# Designing a minibinder for ribosomal protein bL21c

The only tryptophan in the target, large ribosomal subunit protein bL21c, lies on a strand at the site explored here. Around it spreads a surface of hydrophobic and polar side chains, bordered by loops. All structures and outcomes below come from computer modelling, and none has been tested in the laboratory.

Target sequence: MLYAIIEASGKQLWIEPGFFYDLNRIEANPGDSIFFERVLLVKNNEEILVGNPCLSRVKVEATVLRHLRAKKVLVYKMKPKKGTRLKQGHRQDLTRIMINSIHINNKVVTK

Starting minibinder: GEFTERALERVERELRREYPGNGEALDALFADPRLRRAMLNVLAAIARRDSEAIQRRLNELASEMKRKGFDSLIDPVIPELFFIGRNQ

Structure prediction before any mutation:
């Protein structure tokens, strides 16, 4: 019953304390604590808060777990005249984070 | 409008995909004309970027769902409306 919707790297994410998520690469080291300040919505039991566009008194605390790369997707291109295949690898750099807590008015909100 | 109706159809489709064991509850939810209107009001508020209306309409929807016995679907529905409504 406690969750938030945040905006990170132009994407919206539904997050809950105690879960981990993979986001586009964040410039931080494993073990670092970070805060997401672009919080669009928080539901705390029966109370729903919506930002305009962000909730200025809400922050989401997270810990950087590790950096990883998404699985490679192979794309074959065929040259029309020669039948030559070209392999293209595309992998996104990701950062795995653990959501520790949601803070409202500088106080940790408990489940 | 037509935009919010199409968005609601998408919300329903995504909820059925994400919660396949809840088909009867979802049928009842989306067949209720007052709950449908409440969800359309949320989507309309999102479309016009009216943050106070969005908050009010979401709290009204959640309250009405609770009153009608749809408590277990409140948390599935709210994020889906918000996500679909903001991303069209």
């Amino acid at each position: 019953m406690l969750y938030a919707i945040i905006e990170a790297s132009g994407k919206q994410l539904w997050i809950e304390p105690g879960f981990f998520y993979d986001l586009n690469r964040i410039e931080a080291n494993p073990g670092d604590s970070i805060f997401f300040e672009r919080v669009l919505l928080v539901k705390n039991n029966e109370e729903i808060l919506v930002g305009n566009p962000c909730l200025s008194r809400v922050k989401v605390e997270a810990t950087v777990l590790r950096h990883l790369r998404a699985k490679k997707v192979l794309v074959y291109k065929m040259k029309p005249k020669k039948g030559t295949r070209l392999k293209q690898g595309h992998r996104q750099d990701l950062t795995r984070i653990m959501i520790n807590s949601i803070h409202i008015n500088n106080k940790v909100v408990t489940k | 409008g037509e935009f919010t109706e199409r968005a609601l159809e998408r919300v329903e489709r995504e909820l059925r995909r994400e919660y396949p064991g809840n088909g009867e509850a979802l049928d009842a939810l989306f067949a209720d004309p007052r709950l449908r209107r409440a969800m359309l009001n949320v989507l309309a508020a999102i479309a016009r970027r009216d943050s106070e209306a969005i908050q009010r309409r979401l709290n009204e929807l959640a309250s009405e769902m609770k009153r009608k016995g749809f408590d277990s679907l409140i948390d599935p529905v709210i994020p889906e409306l918000f996500f679909i409504g903001r991303n069209q």

The binder meets the target with helices 4 and 5. Each design adds mutations to the parent sequence, meaning the best binder so far, and is compared with it.

## The target's Glu46 loop and other contacts

What does I54N+K66L do? Binder Ile54 rests on target Val50, and binder Lys66 forms a salt bridge with target Glu46.

Prediction: The design is a much poorer predicted binder, with no reliable placement on the target. Making a hydrophobic contact polar and removing a charge pair could each be costly, and their effects cannot be separated.

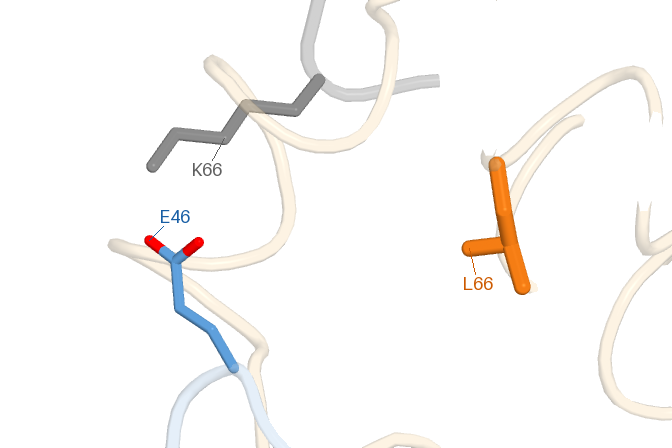
K66L near target Glu46, overlaid on the parent's pose, with the old side chain gray, the new one orange and target residues blue. Only one of the repeated predictions is pictured each time, with dashes for its possible hydrogen bonds; the description keeps to bonds found in a majority of the models.

How does K66E fare, reversing the charge that pairs with target Glu46?

Prediction: It is inferior by the score. Glu66 makes no lasting contact with the target, probably because an acid cannot replace the salt bridge and may repel Glu46.

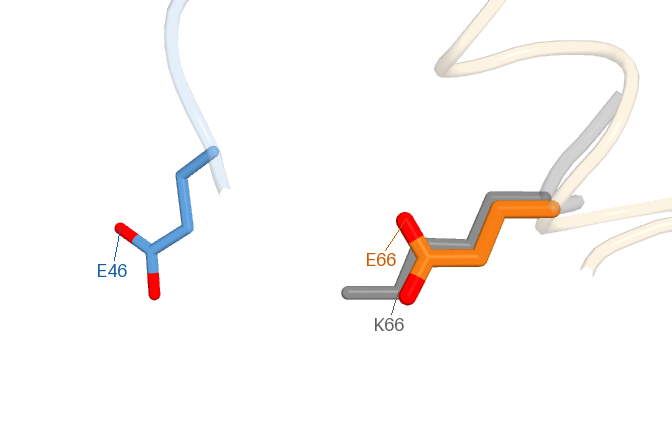
K66E beside target Glu46.

What about K66R+F83P? Binder Lys66 pairs with target Glu46, while Phe83 on helix 5 leans against target Gln12.

Prediction: This is a far poorer predicted binder, and no dependable pose emerges. Arginine keeps the positive charge, whereas proline tends to break helices, so F83P is the likelier cause, though it is not tested alone.

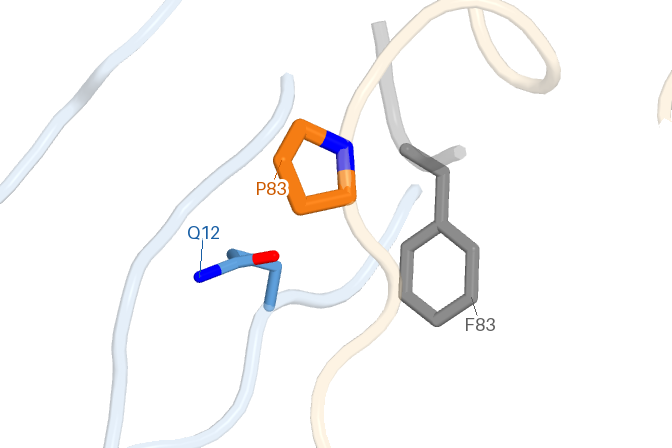
F83P near target Gln12, overlaid on the parent's pose.

## The target strand from Ile48 to Val50

What follows from Q55A? Binder Gln55 lies against target Leu49 and Val50 and hydrogen-bonds to the Val50 backbone.

Prediction: The result is a poorer predicted binder. Ala55 touches only Val50. Binder Asn59 also loses its hydrogen bond to the backbone of target Ile48, and binder Ile78 loses contact with that residue. Glutamine seems to help seat the helix along the strand.

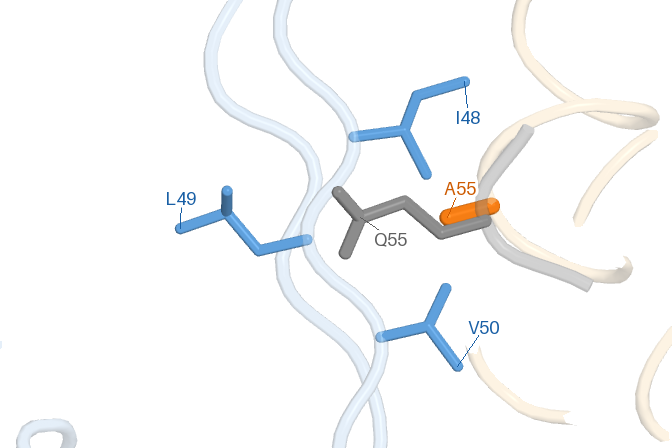
Q55A with target Ile48, Leu49 and Val50.

Can Q55K stand in for that glutamine and its contacts with target Leu49 and Val50?

Prediction: By the score, it is far inferior. Lys55 touches Val50 without the hydrogen bond, and binder Asn59 and Ile78 both let go of target Ile48. Length alone appears insufficient: an amide can both donate and accept hydrogen bonds with a strand backbone, while lysine only donates and brings a charge.

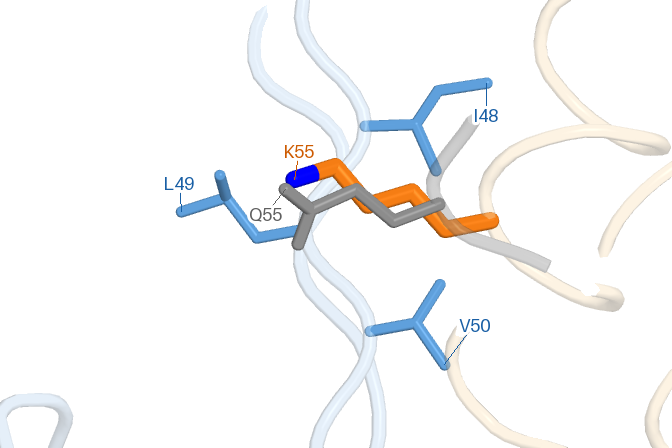
Q55K with target Ile48, Leu49 and Val50.

## Helices 4 and 5 across the site

What happens with S51A+F83M? Binder Ser51 hydrogen-bonds to target Asn52 and the backbone of target Gly51, and binder Phe83 touches target Gln12.

Prediction: This design is a much better predicted binder and becomes the parent sequence. Ala51 stays against Asn52 without the hydrogen bonds. Met83 reaches target Ile5 as well as Gln12, and binder Arg86 gains contact with Gln12, although binder Ile78 leaves target Lys43. Flexible methionine may fit the surface better, and alanine favors helices, but neither mutation can be credited alone.

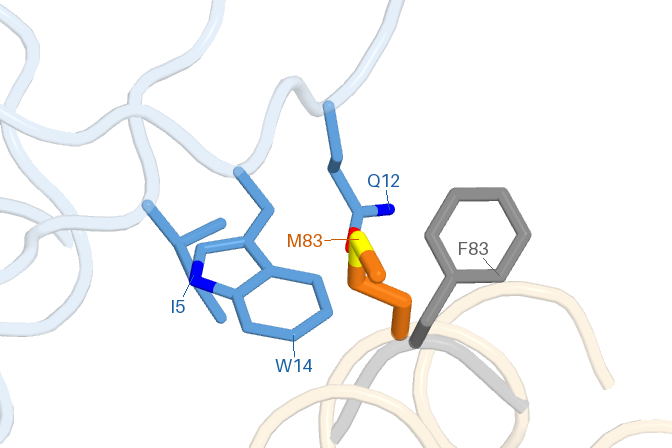
F83M with target Ile5, Gln12 and Trp14.

How does N59L+F82L compare? Binder Asn59 touches target Ile48 and bonds to its backbone, while binder Phe82 covers target Ile5, Leu40 and Leu41.

Prediction: It is greatly inferior by the score, and its position on the target is uncertain. Leucine has no side-chain group to bond with a backbone, and it offers less surface than phenylalanine. Either loss could matter.

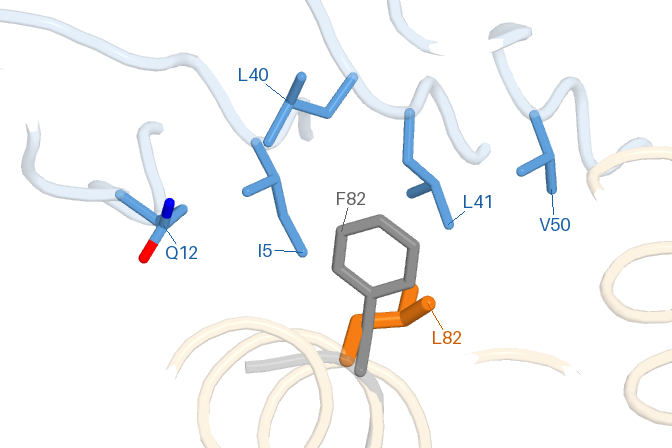
F82L with target Ile5, Gln12, Leu40, Leu41 and Val50.

Does P76K matter, given that Pro76 in binder helix 5 has no consistent contact with the target?

Prediction: The design is superior by the score, so Lys76 joins Ala51 and Met83 in the parent sequence. The lysine makes no lasting contact either, but its neighbor Asp75 gains a hydrogen bond to target Tyr3 and packs against target Lys43. The benefit is probably indirect, with removal of the proline letting this part of the helix settle differently.

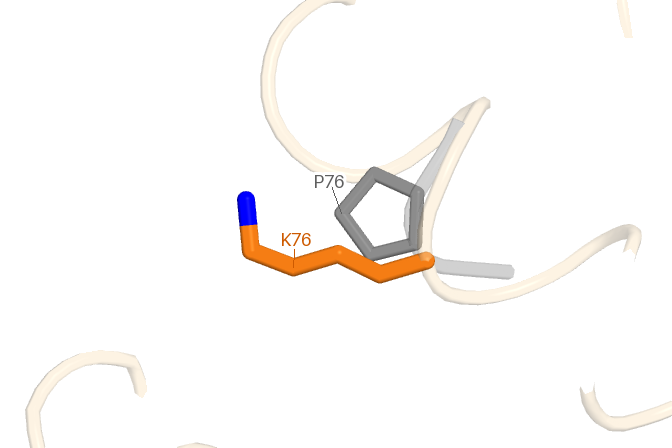
P76K, with no target residue near enough to draw.

What comes of A51S+N59E? Binder Ala51 sits against target Asn52, and binder Asn59 bonds to the backbone of target Ile48.

Prediction: A much poorer predicted binder results, and the pose moves. Ser51 only grazes target Ile48 and Val50, and Glu59 has no stable partner. Binder Gln55 loses target Leu49, and binder Lys66 no longer packs against target Glu46. Since the starting design holds its pose with Ser51, the glutamate is the stronger suspect.

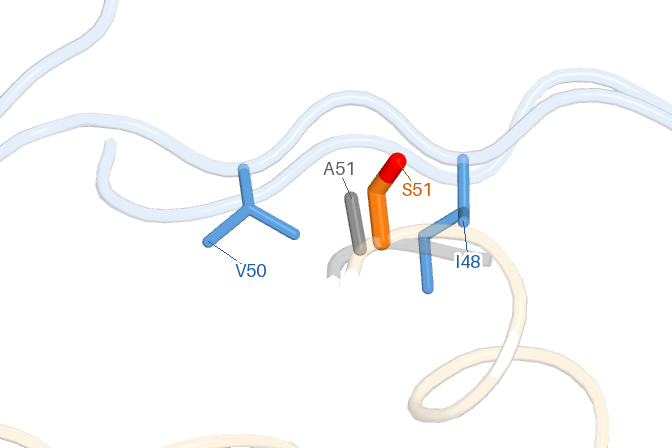
A51S with target Ile48 and Val50, the old binder overlaid on the new pose.

What is the effect of Q55F+L58T? Binder Gln55 contacts target Leu49 and bonds to the Val50 backbone, and binder Leu58 packs against target Ile48.

Prediction: The pair is far inferior by the score, leaving no trustworthy pose. Phenylalanine cannot supply the hydrogen bond, and threonine is shorter and more polar than leucine, so both may loosen the hold on the strand.

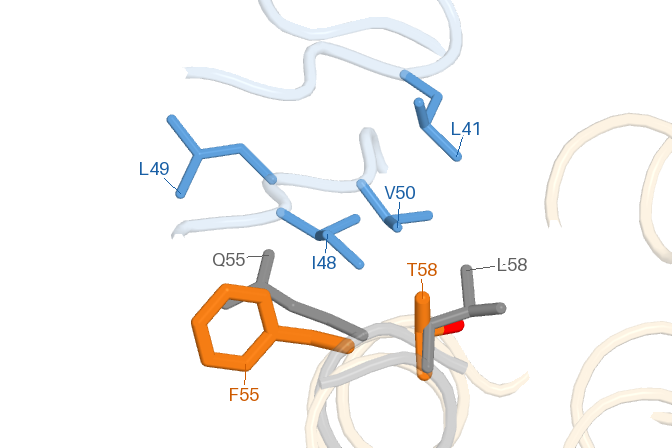
Q55F+L58T near target Leu41, Ile48, Leu49 and Val50, overlaid on the parent's pose.

## The hydrophobic patch and its rim

Where does L58Y+F82Y lead? Binder Leu58 meets target Ile48, and binder Phe82 meets target Ile5, Leu40 and Leu41.

Prediction: It gives a much poorer predicted binder. Tyr82 keeps the same partners and Tyr58 adds target Leu41, but binder Asn59 loses target Ile48 and binder Gln55 loses target Leu49. The extra bulk may push helix 4 off the strand, and hydroxyl groups may suit this nonpolar patch badly.

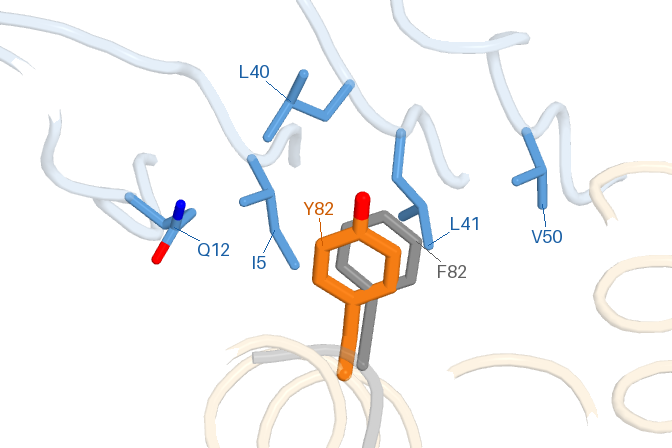
F82Y with target Ile5, Gln12, Leu40, Leu41 and Val50.

What does D75I change? Binder Asp75 touches target Met1, hydrogen-bonds to Tyr3 and forms a salt bridge with Lys43.

Prediction: The design is inferior by the score, by a wide margin. Ile75 packs against target Met1, Tyr3 and Trp14 but makes neither polar link, and the salt bridge from binder Lys66 to target Glu46 also disappears. Hydrophobic contact apparently cannot replace the acid here.

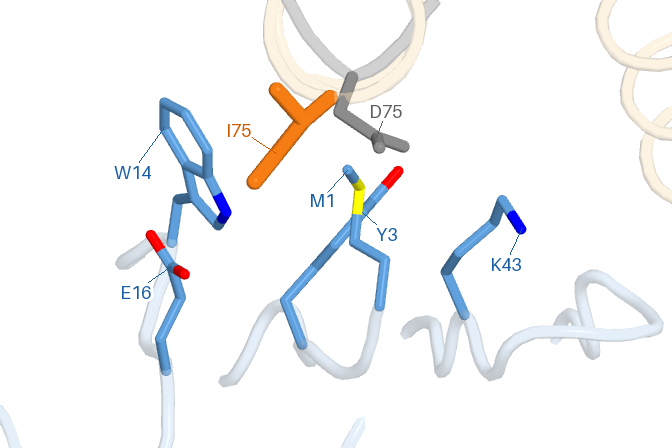
D75I with target Met1, Tyr3, Trp14, Glu16 and Lys43.

How about Q55T+P79M? Binder Gln55 packs along target Leu49 and Val50 and bonds to the backbone there, while binder Pro79 nestles against target Tyr3 and Trp14.

Prediction: This is a far poorer predicted binder. Thr55 retains a bond to the Val50 backbone but loses the packing, and Met79 touches only Trp14. Binder Asn87 also loses a hydrogen bond to target Gln12. Both replacements seem to fit less closely, and their shares of the loss are unknown.

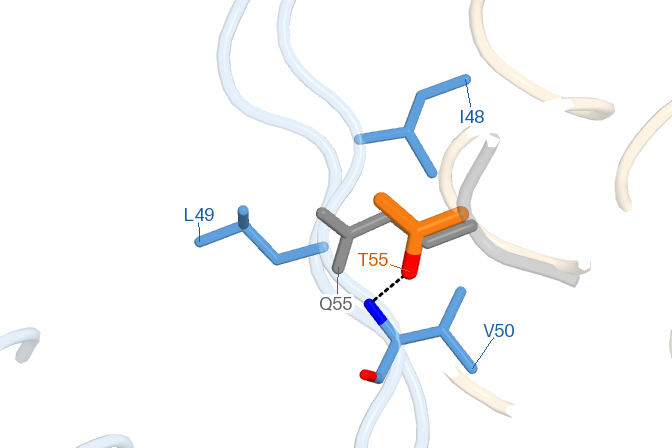
Q55T with target Ile48, Leu49 and Val50.

What if F82W enlarges the binder ring that covers target Ile5, Leu40 and Leu41?

Prediction: By the score, the design is inferior. Trp82 keeps those partners, reaches target Val50 and hydrogen-bonds to target Gln12. However, binder Asn87 loses its own bond to Gln12, and binder Lys66 stops packing against target Glu46. The larger ring may gain local contacts at the expense of the overall fit.

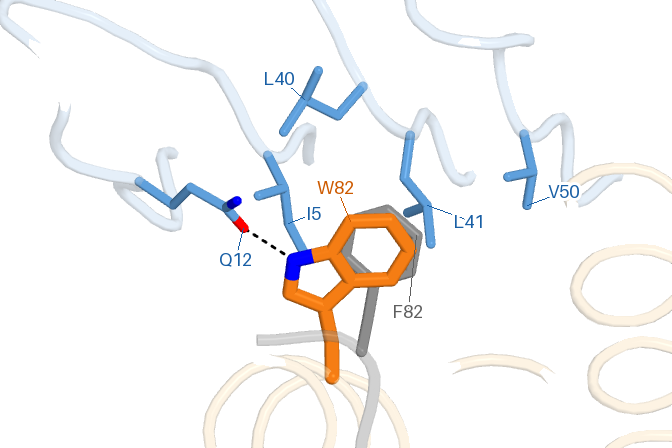
F82W with target Ile5, Gln12, Leu40, Leu41 and Val50.

## The Trp14 surface and the Ile48 strand

How does Q55A+P79V turn out? Binder Gln55 holds target Leu49 and Val50, and binder Pro79 contacts target Tyr3 and Trp14.

Prediction: It is about level by the score, and the parent sequence stays. Ala55 touches only Val50, and binder Asn59 again loses its backbone bond. Val79 keeps Tyr3 and Trp14 and adds target Ile5. Compact valine may offset the cost of Q55A, although that cost was seen in an earlier parent and P79V is not tested alone.

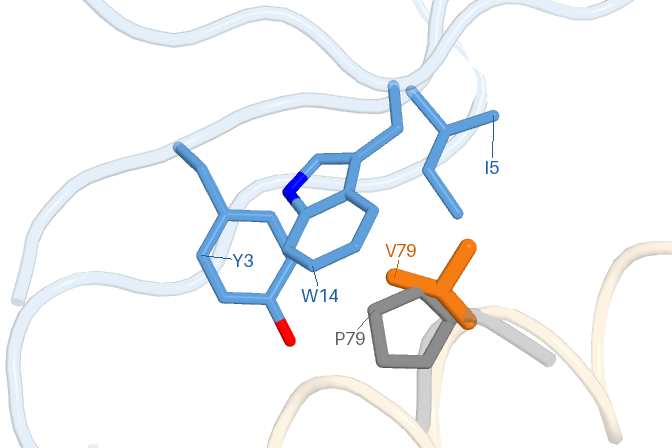
P79V with target Tyr3, Ile5 and Trp14.

What does N59E do by itself, replacing the binder asparagine that bonds to the backbone of target Ile48?

Prediction: The design is a much poorer predicted binder, so this mutation could suffice to explain the A51S+N59E result. Glu59 merely brushes target Lys43, and binder Gln55 trades target Leu49 for Ile48. A charged carboxylate cannot donate a hydrogen bond as an amide can, which may explain the loss.

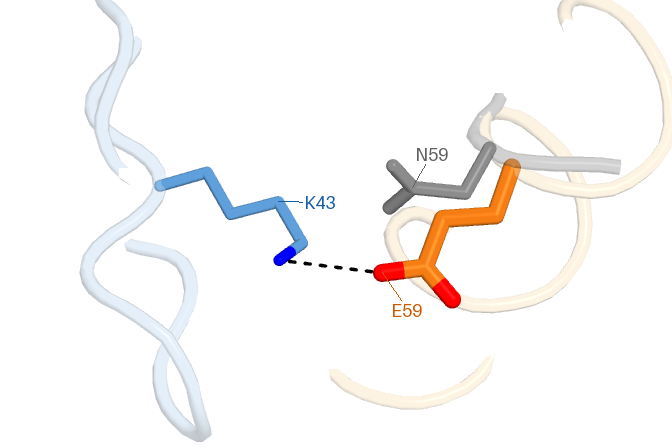
N59E with target Lys43, the old binder overlaid on the new pose.

What results from A51M+Q55F? Binder Ala51 touches target Asn52, and binder Gln55 lies along target Leu49 and Val50.

Prediction: The design is far inferior by the score, with no convincing placement. Two bulkier side chains may crowd the strand and loop, and the hydrogen bond from position 55 is no longer possible. Neither effect is isolated.

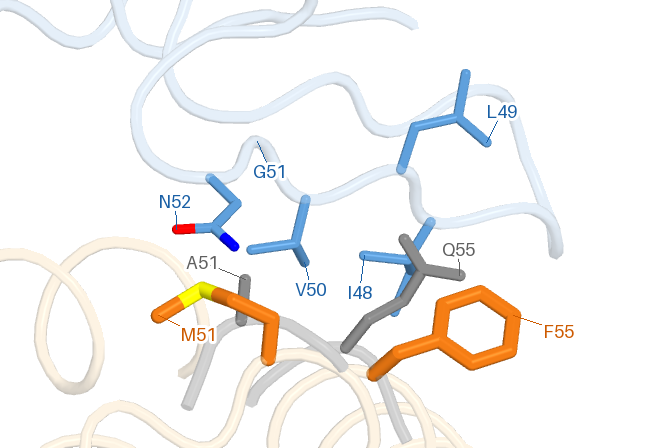
A51M+Q55F near target Ile48, Leu49, Val50, Gly51 and Asn52, overlaid on the parent's pose.

## What this target wants

The best design carries S51A+P76K+F83M. It is a much better predicted binder than the starting sequence, and its interface is modelled with confidence.

Final minibinder: GEFTERALERVERELRREYPGNGEALDALFADPRLRRAMLNVLAAIARRDAEAIQRRLNELASEMKRKGFDSLIDKVIPELFMIGRNQ

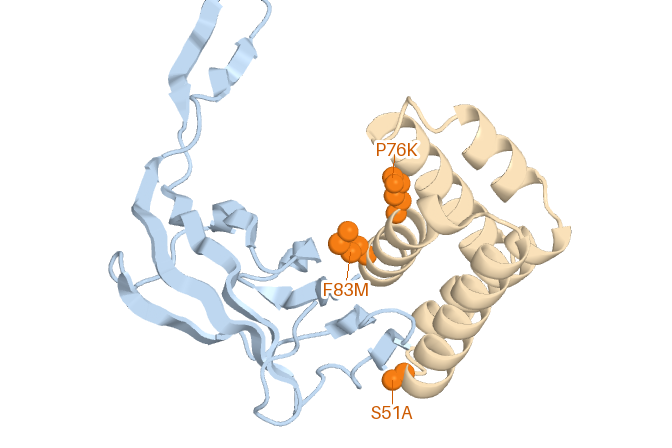
The final complex, with the target pale blue, the binder pale orange and the side chains that differ from the start as orange spheres.

Along the target strand from Ile48 to Val50, the predictions favor binder amides Gln55 and Asn59 for backbone hydrogen bonds, beside aliphatic Ile54, Leu58 and Ile78. Over target Ile5, Leu40 and Leu41 they favor Phe82, and against target Tyr3 and Trp14 a compact residue at 79, proline or possibly valine. At the rim they favor complementary charges: binder Lys66 for target Glu46, and binder Asp75 for target Lys43 and the nearby Tyr3.

Ala51 and Met83 are favored as a pair, and lysine is preferred to proline at 76 despite making no steady contact. The predictions argue against acids at 59 or 66, lysine at 55, isoleucine at 75 and tryptophan at 82. Paired mutations also suggest caution with bulky residues on helix 4 and proline at 83, since an added contact may not repay the disturbance to those already in place.